# Side-chain replacements in a minibinder against an HxlR family regulator

The starting design was a helical minibinder of 84 residues, set against a bacterial transcriptional regulator of the HxlR family, mainly through the binder's second and third helices.

Target sequence: MQTWSAGWTAGSRGPLEGDSQGGAADRAREIVGRVGDKWTVAVVHALGNGPLRFTEIRRGVDGISQRMLTTTLRALERDGLVLRTVYPEIPPRVDYELTPVGRSLLDTLWLLMNWAVVHTEDIDRARREYDAK

Starting binder: GLEEIAAMLESEAYEQMHLDLAEKIDDLRENGGDPAVLAKAEYLLSYSEYFLAKYGFDGIEKMTEEEQALFYEVVEQAKELLAQ

Predicted starting complex, target first:
Amino acid sequence: MQTWSAGWTAGSRGPLEGDSQGGAADRAREIVGRVGDKWTVAVVHALGNGPLRFTEIRRGVDGISQRMLTTTLRALERDGLVLRTVYPEIPPRVDYELTPVGRSLLDTLWLLMNWAVVHTEDIDRARREYDAK
Amino acid sequence: GLEEIAAMLESEAYEQMHLDLAEKIDDLRENGGDPAVLAKAEYLLSYSEYFLAKYGFDGIEKMTEEEQALFYEVVEQAKELLAQ
């Protein structure tokens, strides 16, 4: 009945396979393209240990500008991956945190990062060999 | 007005104010600075984050006249504090 993990497991033949027309595979590719962005990955990672305020996220993500962080957080909020909470105190406090879906994304990104770490030497070697031609 | 505030929220000057307030807070905490100055810096940073979150780069049309007046006050007080 539930199939939402099938498309991403090793050897899976889920909804990504066989789609030819603007279907689930196209929507999934759009999502992957948005969440695979360098700044999105960095912001999701920064929120991994719990809620943070804007300035705390900015300090944790080297090189991110205020414009990029603001737009990244809004895109993440729009996709339901980040929850922004405004606490009604004086002065108001604004926190950002991963939603359960956002937490699931972080877990998936860790798997990808681990794959990259494991294969760094092989990939670097291949690139050097290519560039030497 | 609203157009001016939107431009300020998007400006490099506002971004630098944010960073300077955060640095001032860290310095005051590490060096045992005046608690009143620390509380003021934290107040200003919290409001600057609030205005950015609600009205930065989108949503400025919903900013109330009361919030507009407070925004200008926060910015001016931040300039004064950071000039110390």

On the binder's second helix, E15 and D26 paired with the target's R58 and R59. On the third, E49 met the target's R53 and T55, L52 lay against F54, and Y43, Y47 and Y50 covered a nonpolar patch formed by V86, P91, P92 and V94. All structures and outcomes described here were predicted by computer, and none was measured.

Each variant carried one replacement in the binder and was compared with the best design so far, initially the starting design.

## L52->K

L52, on the binder's third helix, packed against the target's F54 and Q66. Computed against the starting design, L52->K was strongly negative for binding. No reliable pose emerged, probably because a charged amine is a poor substitute for leucine beside a phenyl ring.

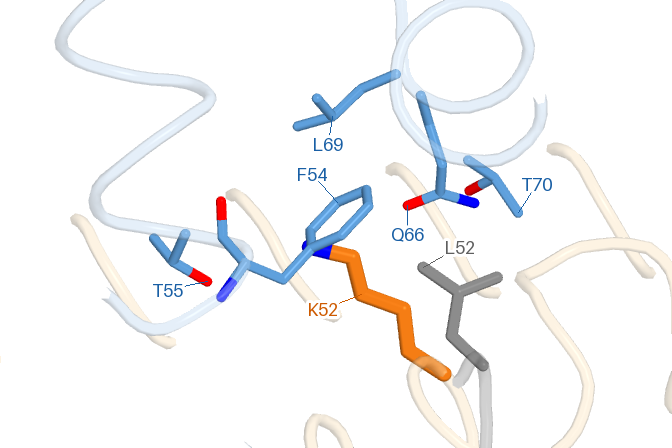
L52->K laid onto the earlier pose near target F54, Q66 and T70, with the old side chain gray, the new one orange and target residues blue. Throughout, dashed lines are the polar contacts of just the one model drawn; the text follows the consensus of the predictions, so the two can differ.

## D26->R

D26, on the second helix, formed a salt bridge with the target's R59. With D26->R in place, the binder was predicted to bind worse. The new arginine sat close to R59, so attraction had presumably become repulsion. A hydrogen bond gained between the binder's L52 backbone and target R74 did not compensate.

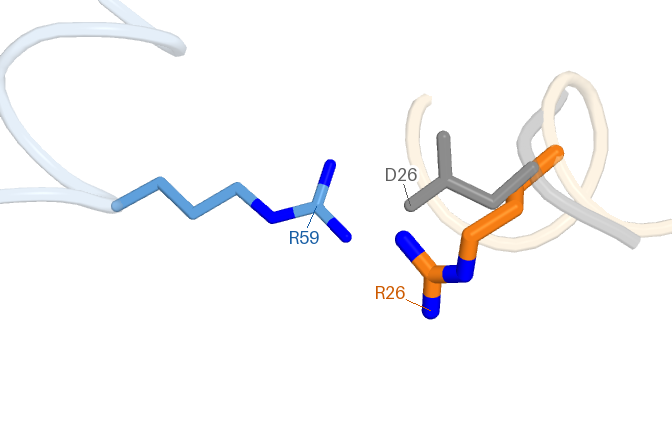
D26->R beside target R59.

## Y47->L

Y47, on the third helix, rested on the target's P91 and P92. Y47->L left the binder's modelled hold much looser. Leucine still touched both prolines, and the second helix even gained some packing, so the contacts alone did not explain the loss. Aromatic rings stack well on proline, which a branched side chain may have been unable to imitate.

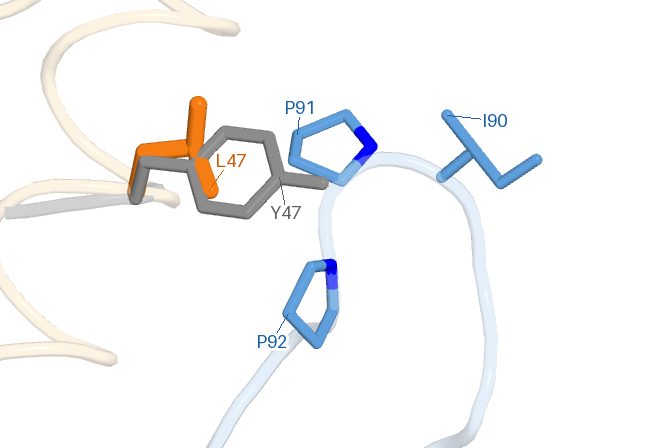
Y47->L with target I90, P91 and P92.

## L52->S

The leucine lying against target F54 and Q66 was next exchanged for serine. L52->S greatly weakened predicted affinity, and the binder could not be placed with confidence. Serine is uncharged, so this result suggested that the loss of nonpolar bulk was damaging in itself.

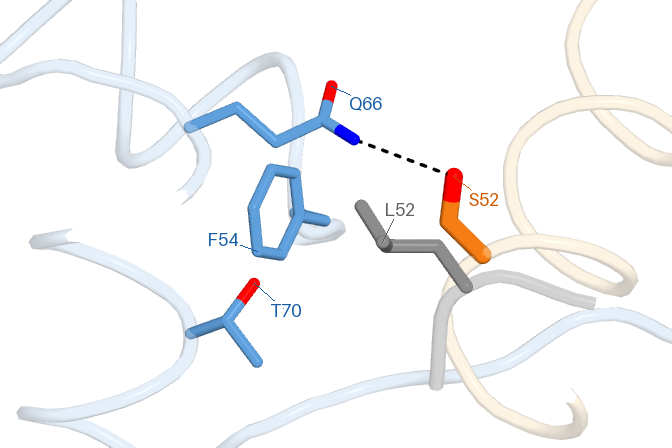
L52->S with target F54, Q66 and T70.

## L19->Q

L19, on the second helix, packed against the target's R58. L19->Q made computed binding weaker. Glutamine only grazed R58, although the binder's L52 backbone gained a hydrogen bond to target R74. Arginine has a hydrocarbon stem beneath its charged tip, and leucine probably covered it better than a polar amide could.

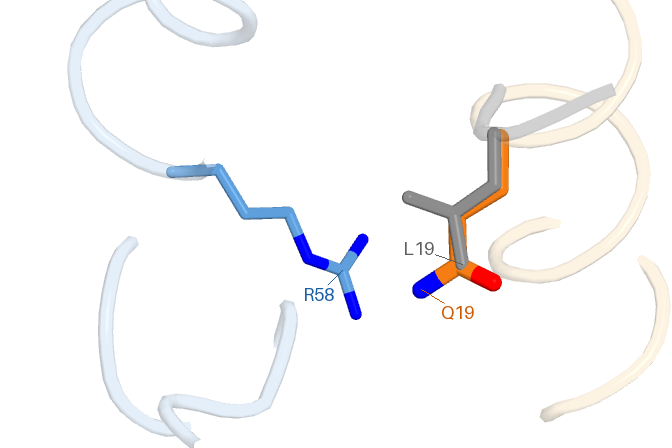
L19->Q beside target R58.

## A22->R

A22, on the second helix, accepted a backbone hydrogen bond from the target's R59. Compared with the best design so far, A22->R was computed to be negative for binding. The arginine packed on target T55 and hydrogen-bonded to it, but also came close to target R53. Repulsion between like charges may have outweighed the added contacts.

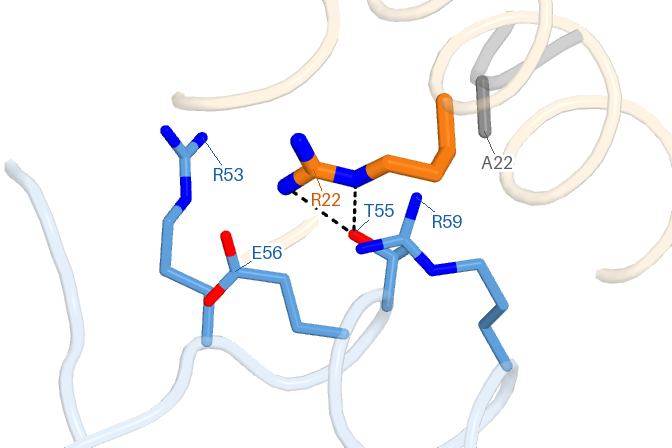
A22->R among target R53, T55, E56 and R59.

## E49->R

E49, on the third helix, packed on the target's R53 and F54, formed a salt bridge with R53, and hydrogen-bonded to both the side chain and backbone of T55. With E49->R in place, the binder was expected to bind far worse. No dependable pose was found. Arginine cannot accept hydrogen bonds as a carboxylate does, and it would probably also repel R53.

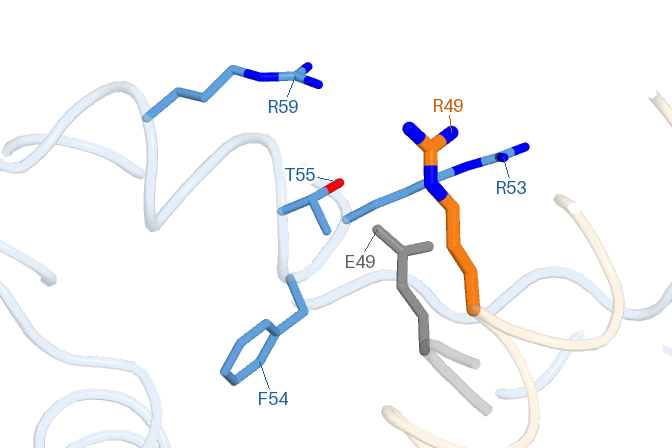
E49->R with target R53, F54, T55 and R59.

## S11->V

S11, in the loop between the first two helices, only brushed the target's Q66. S11->V left the predicted hold far looser, with no trustworthy pose. So light a contact could not account for this. Serine often caps the start of a helix, and valine may have disturbed the binder's own shape.

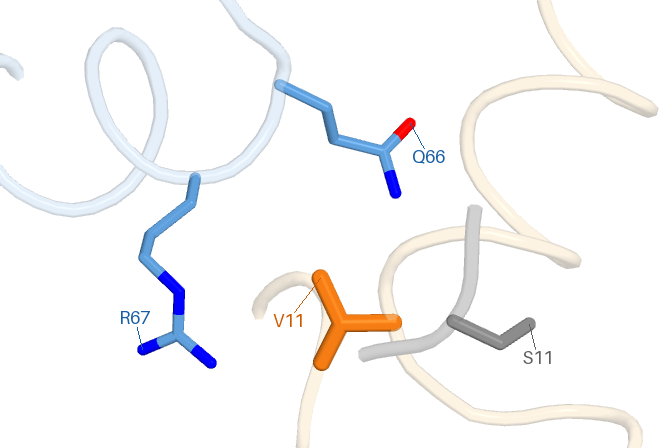
S11->V laid onto the earlier pose near target Q66 and R67.

## E15->H

E15, on the second helix, packed on the target's R58 and Q66, making a salt bridge with the former and a hydrogen bond to the backbone of the latter. E15->H sharply reduced modelled affinity. Histidine kept the packing and hydrogen-bonded to R58, but the salt bridge and backbone bond were gone. A negative charge appeared to matter here.

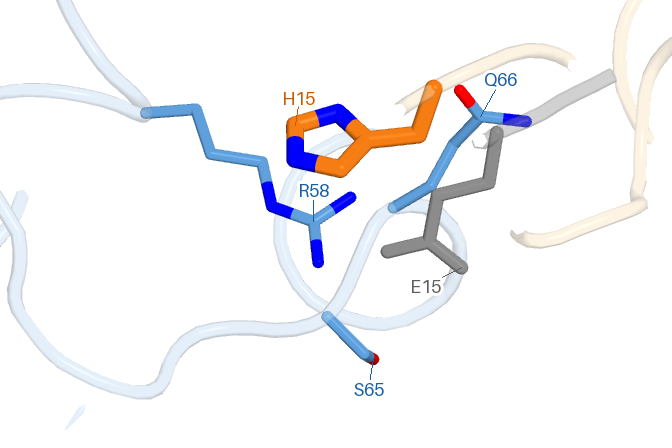
E15->H with target R58, S65 and Q66.

## L52->H

Histidine was then tried in place of the leucine that touched target F54 and Q66. L52->H made predicted binding weaker, though less drastically than lysine or serine had. The ring kept both contacts and added packing and a hydrogen bond with target T70, while the binder's G56 lost its backbone bond to target R74. Histidine seemed to supply the bulk of leucine without enough of its nonpolar character.

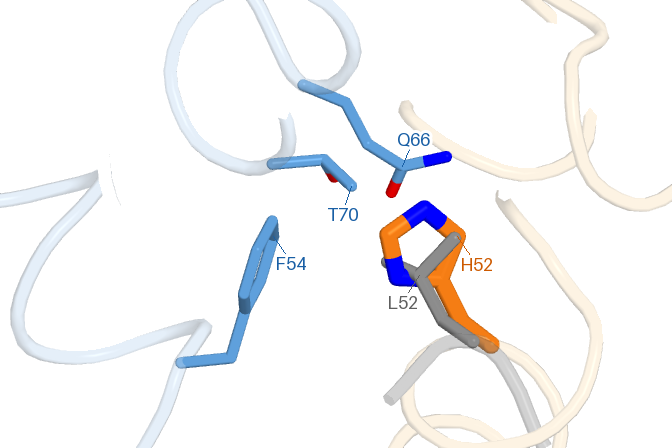
L52->H with target F54, Q66 and T70.

## K54->W

The binder's K54, on the third helix, made only glancing contact with the target's R74 and R84. Computed against the best design so far, K54->W was negative for binding. Tryptophan packed on target R84 and V86, and the contacts gave no clear reason for the decline. More contact did not by itself make a better design.

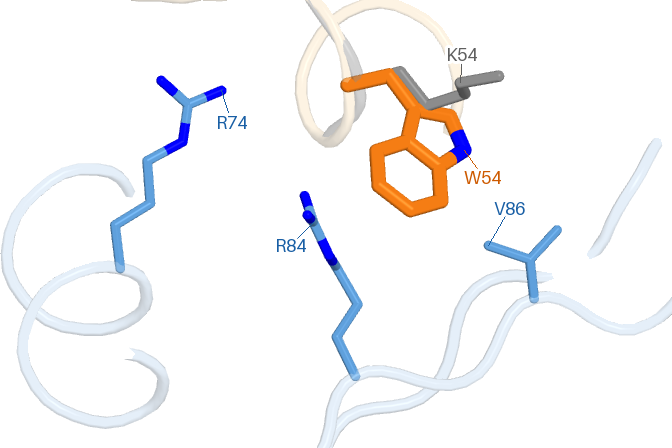
K54->W near target R74, R84 and V86.

## E49->T

Threonine replaced the glutamate that bonded to target R53 and T55. With E49->T in place, the binder was predicted to bind much worse, and its position became uncertain. Threonine can form hydrogen bonds, but it probably lacked both the reach and the charge needed to sustain this network.

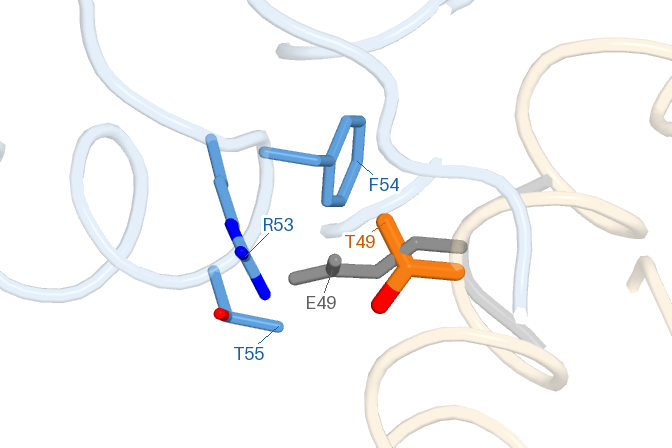
E49->T with target R53, F54 and T55.

## D58->P

The binder's D58, on the third helix, lay just within reach of the target's R74. D58->P left the computed hold much looser. Proline made no lasting target contact, the binder's A53 lost its backbone bond to R74, and its F57 came away from target R67. Proline restricts the backbone and lacks an amide hydrogen, so it may have distorted this part of the helix.

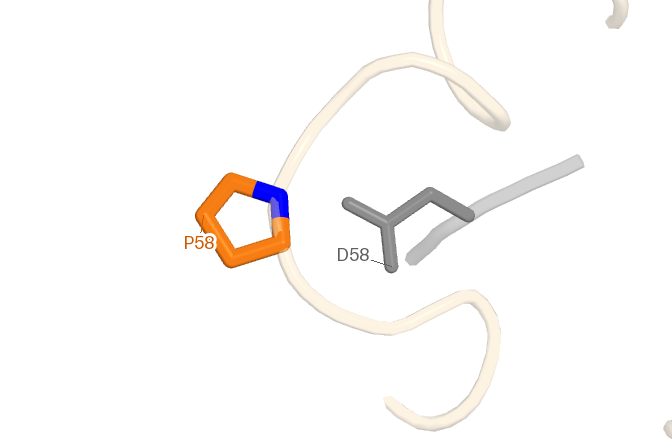
D58->P, with the old binder laid onto the new pose and no target residue near enough to draw.

## D58->E

The same aspartate, at the fringe of target R74, was lengthened to glutamate. D58->E left predicted affinity about as it was. Glutamate packed on R74 and formed a salt bridge with it, while the binder's L9 lost a backbone bond to target Q66. Gain and loss may have cancelled, and the replacement was not carried forward.

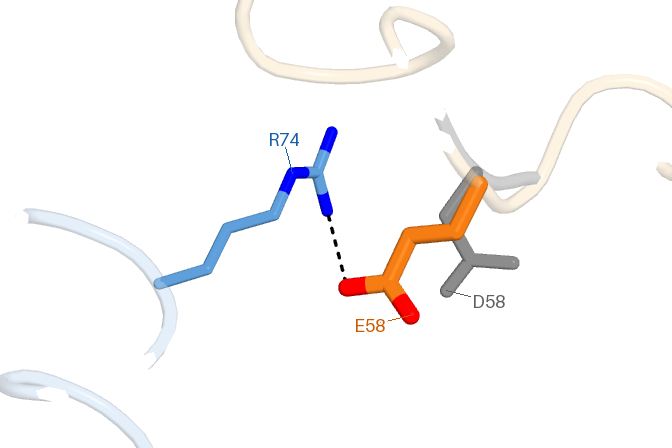
D58->E beside target R74.

## L45->G

L45, on the third helix, lightly touched the target's R53 and T55. L45->G made modelled binding far weaker, and no convincing pose remained. The lost contacts seemed too slight to be the cause. Glycine favors helices poorly, and it may have loosened the segment that presented the binder's E49.

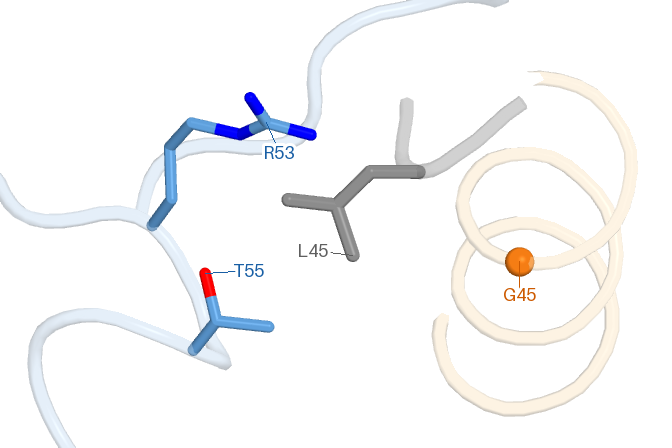
L45->G near target R53 and T55.

## E15->D

The glutamate that paired with target R58 and bonded to the Q66 backbone was shortened to aspartate. Computed against the best design so far, E15->D was positive for binding. Aspartate kept the salt bridge and the packing on Q66, though it gave up the backbone bond and the packing on R58. The binder's A22 now packed on target R59, so the shorter acid may have let the helix settle more favorably. This variant became the best design so far.

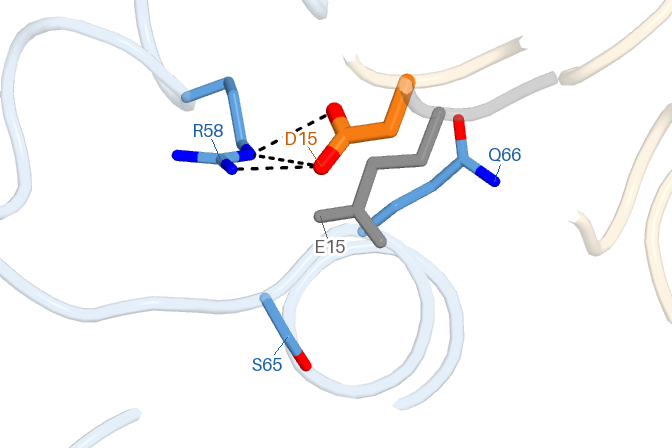
E15->D with target R58, S65 and Q66.

## A69->E

In the design carrying D15, A69 lay on the fourth helix without any steady target contact. With A69->E in place, the binder was expected to bind about the same. Glutamate also stayed clear of the target, suggesting that added negative charge did little without a partner nearby. The replacement was not kept.

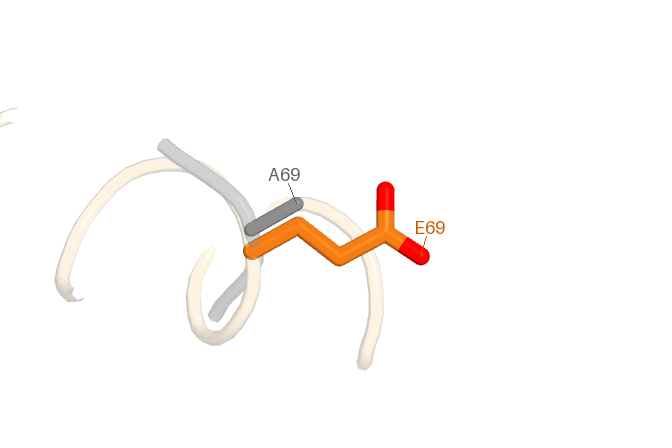
A69->E, with no target residue near enough to draw.

## G56->A

G56, on the third helix, accepted a backbone hydrogen bond from the target's R74. Made in the D15 design, G56->A left the predicted hold tighter. Alanine kept that bond and packed on target T70. The binder's D15 and H18 gained hydrogen bonds to target Q66, and L45 packed on target T55, while A53 lost its backbone bonds to target R74 and R84, and F57 left target R67. The methyl group probably filled a small gap and may also have steadied the helix. This variant, carrying both D15 and A56, became the best design so far.

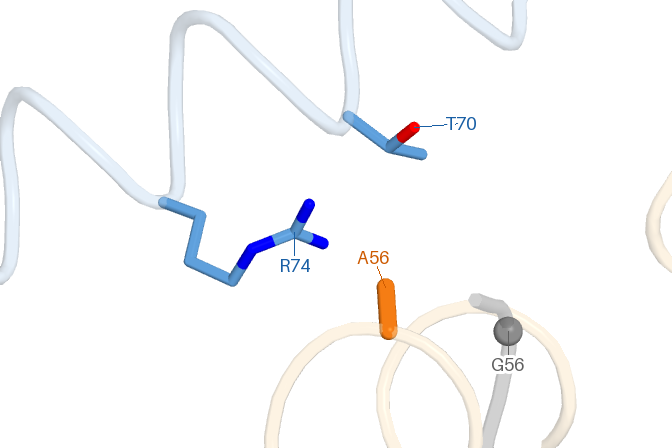
G56->A near target T70 and R74, with the old binder laid onto the new pose.

## E49->I

In the design with D15 and A56, E49 still packed on target R53 and F54 and bonded to R53 and T55. E49->I greatly weakened computed affinity, leaving no credible pose. Isoleucine offered nonpolar surface but neither charge nor side-chain hydrogen bonds. Together with the arginine and threonine variants, it pointed to the carboxylate as the important feature.

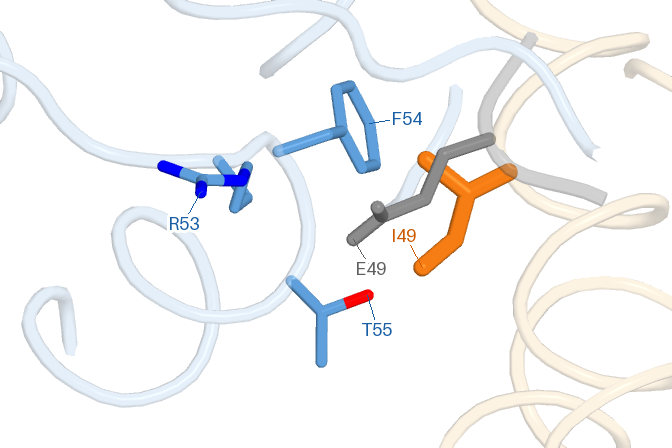
E49->I with target R53, F54 and T55.

## The resulting design

The best design overall combined E15->D and G56->A. It was predicted to bind far better than the starting design, and its interface was modelled with confidence.

Final binder: GLEEIAAMLESEAYDQMHLDLAEKIDDLRENGGDPAVLAKAEYLLSYSEYFLAKYAFDGIEKMTEEEQALFYEVVEQAKELLAQ

In this complex, the binder's F57 lay against the target's L73, R74, E77, R84 and Y96, and its D58 formed a salt bridge with R84.

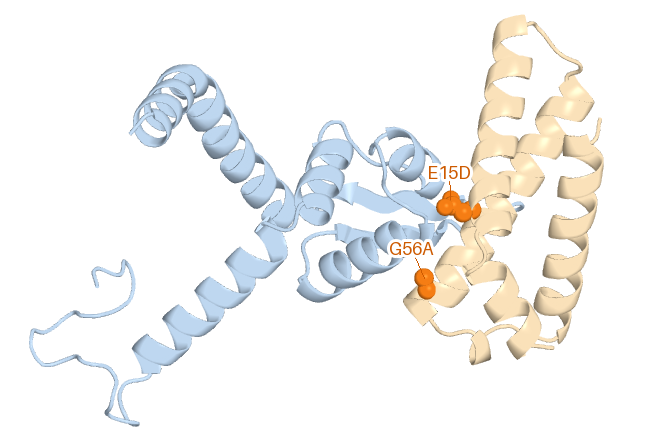
The final complex, with the target pale blue, the binder pale orange and the side chains that differ from the start as orange spheres.

## What this target wants from a binder

The predictions favored acidic side chains placed directly opposite the target's arginines: glutamate at binder position 49 for R53 and neighboring T55, aspartate at 15 for R58, and aspartate at 26 for R59. Position 49 tolerated none of the alternatives tried.

Alongside these pairs, they favored well-fitted nonpolar contacts: leucine at 52 against target F54, leucine at 19 along R58, tyrosine at 47 over P91 and P92, and alanine at 56 against T70. The binder's Y43, Y50 and F57 also contributed packing, although they were never varied.

The predictions disfavored arginine at 22, 26 or 49, facing an already positive surface, polar substitutes for the leucines at 19 and 52, and tryptophan at 54. They also argued against valine at 11, glycine at 45 and proline at 58, positions that had little contact with the target when tested but may have helped keep the binder in shape.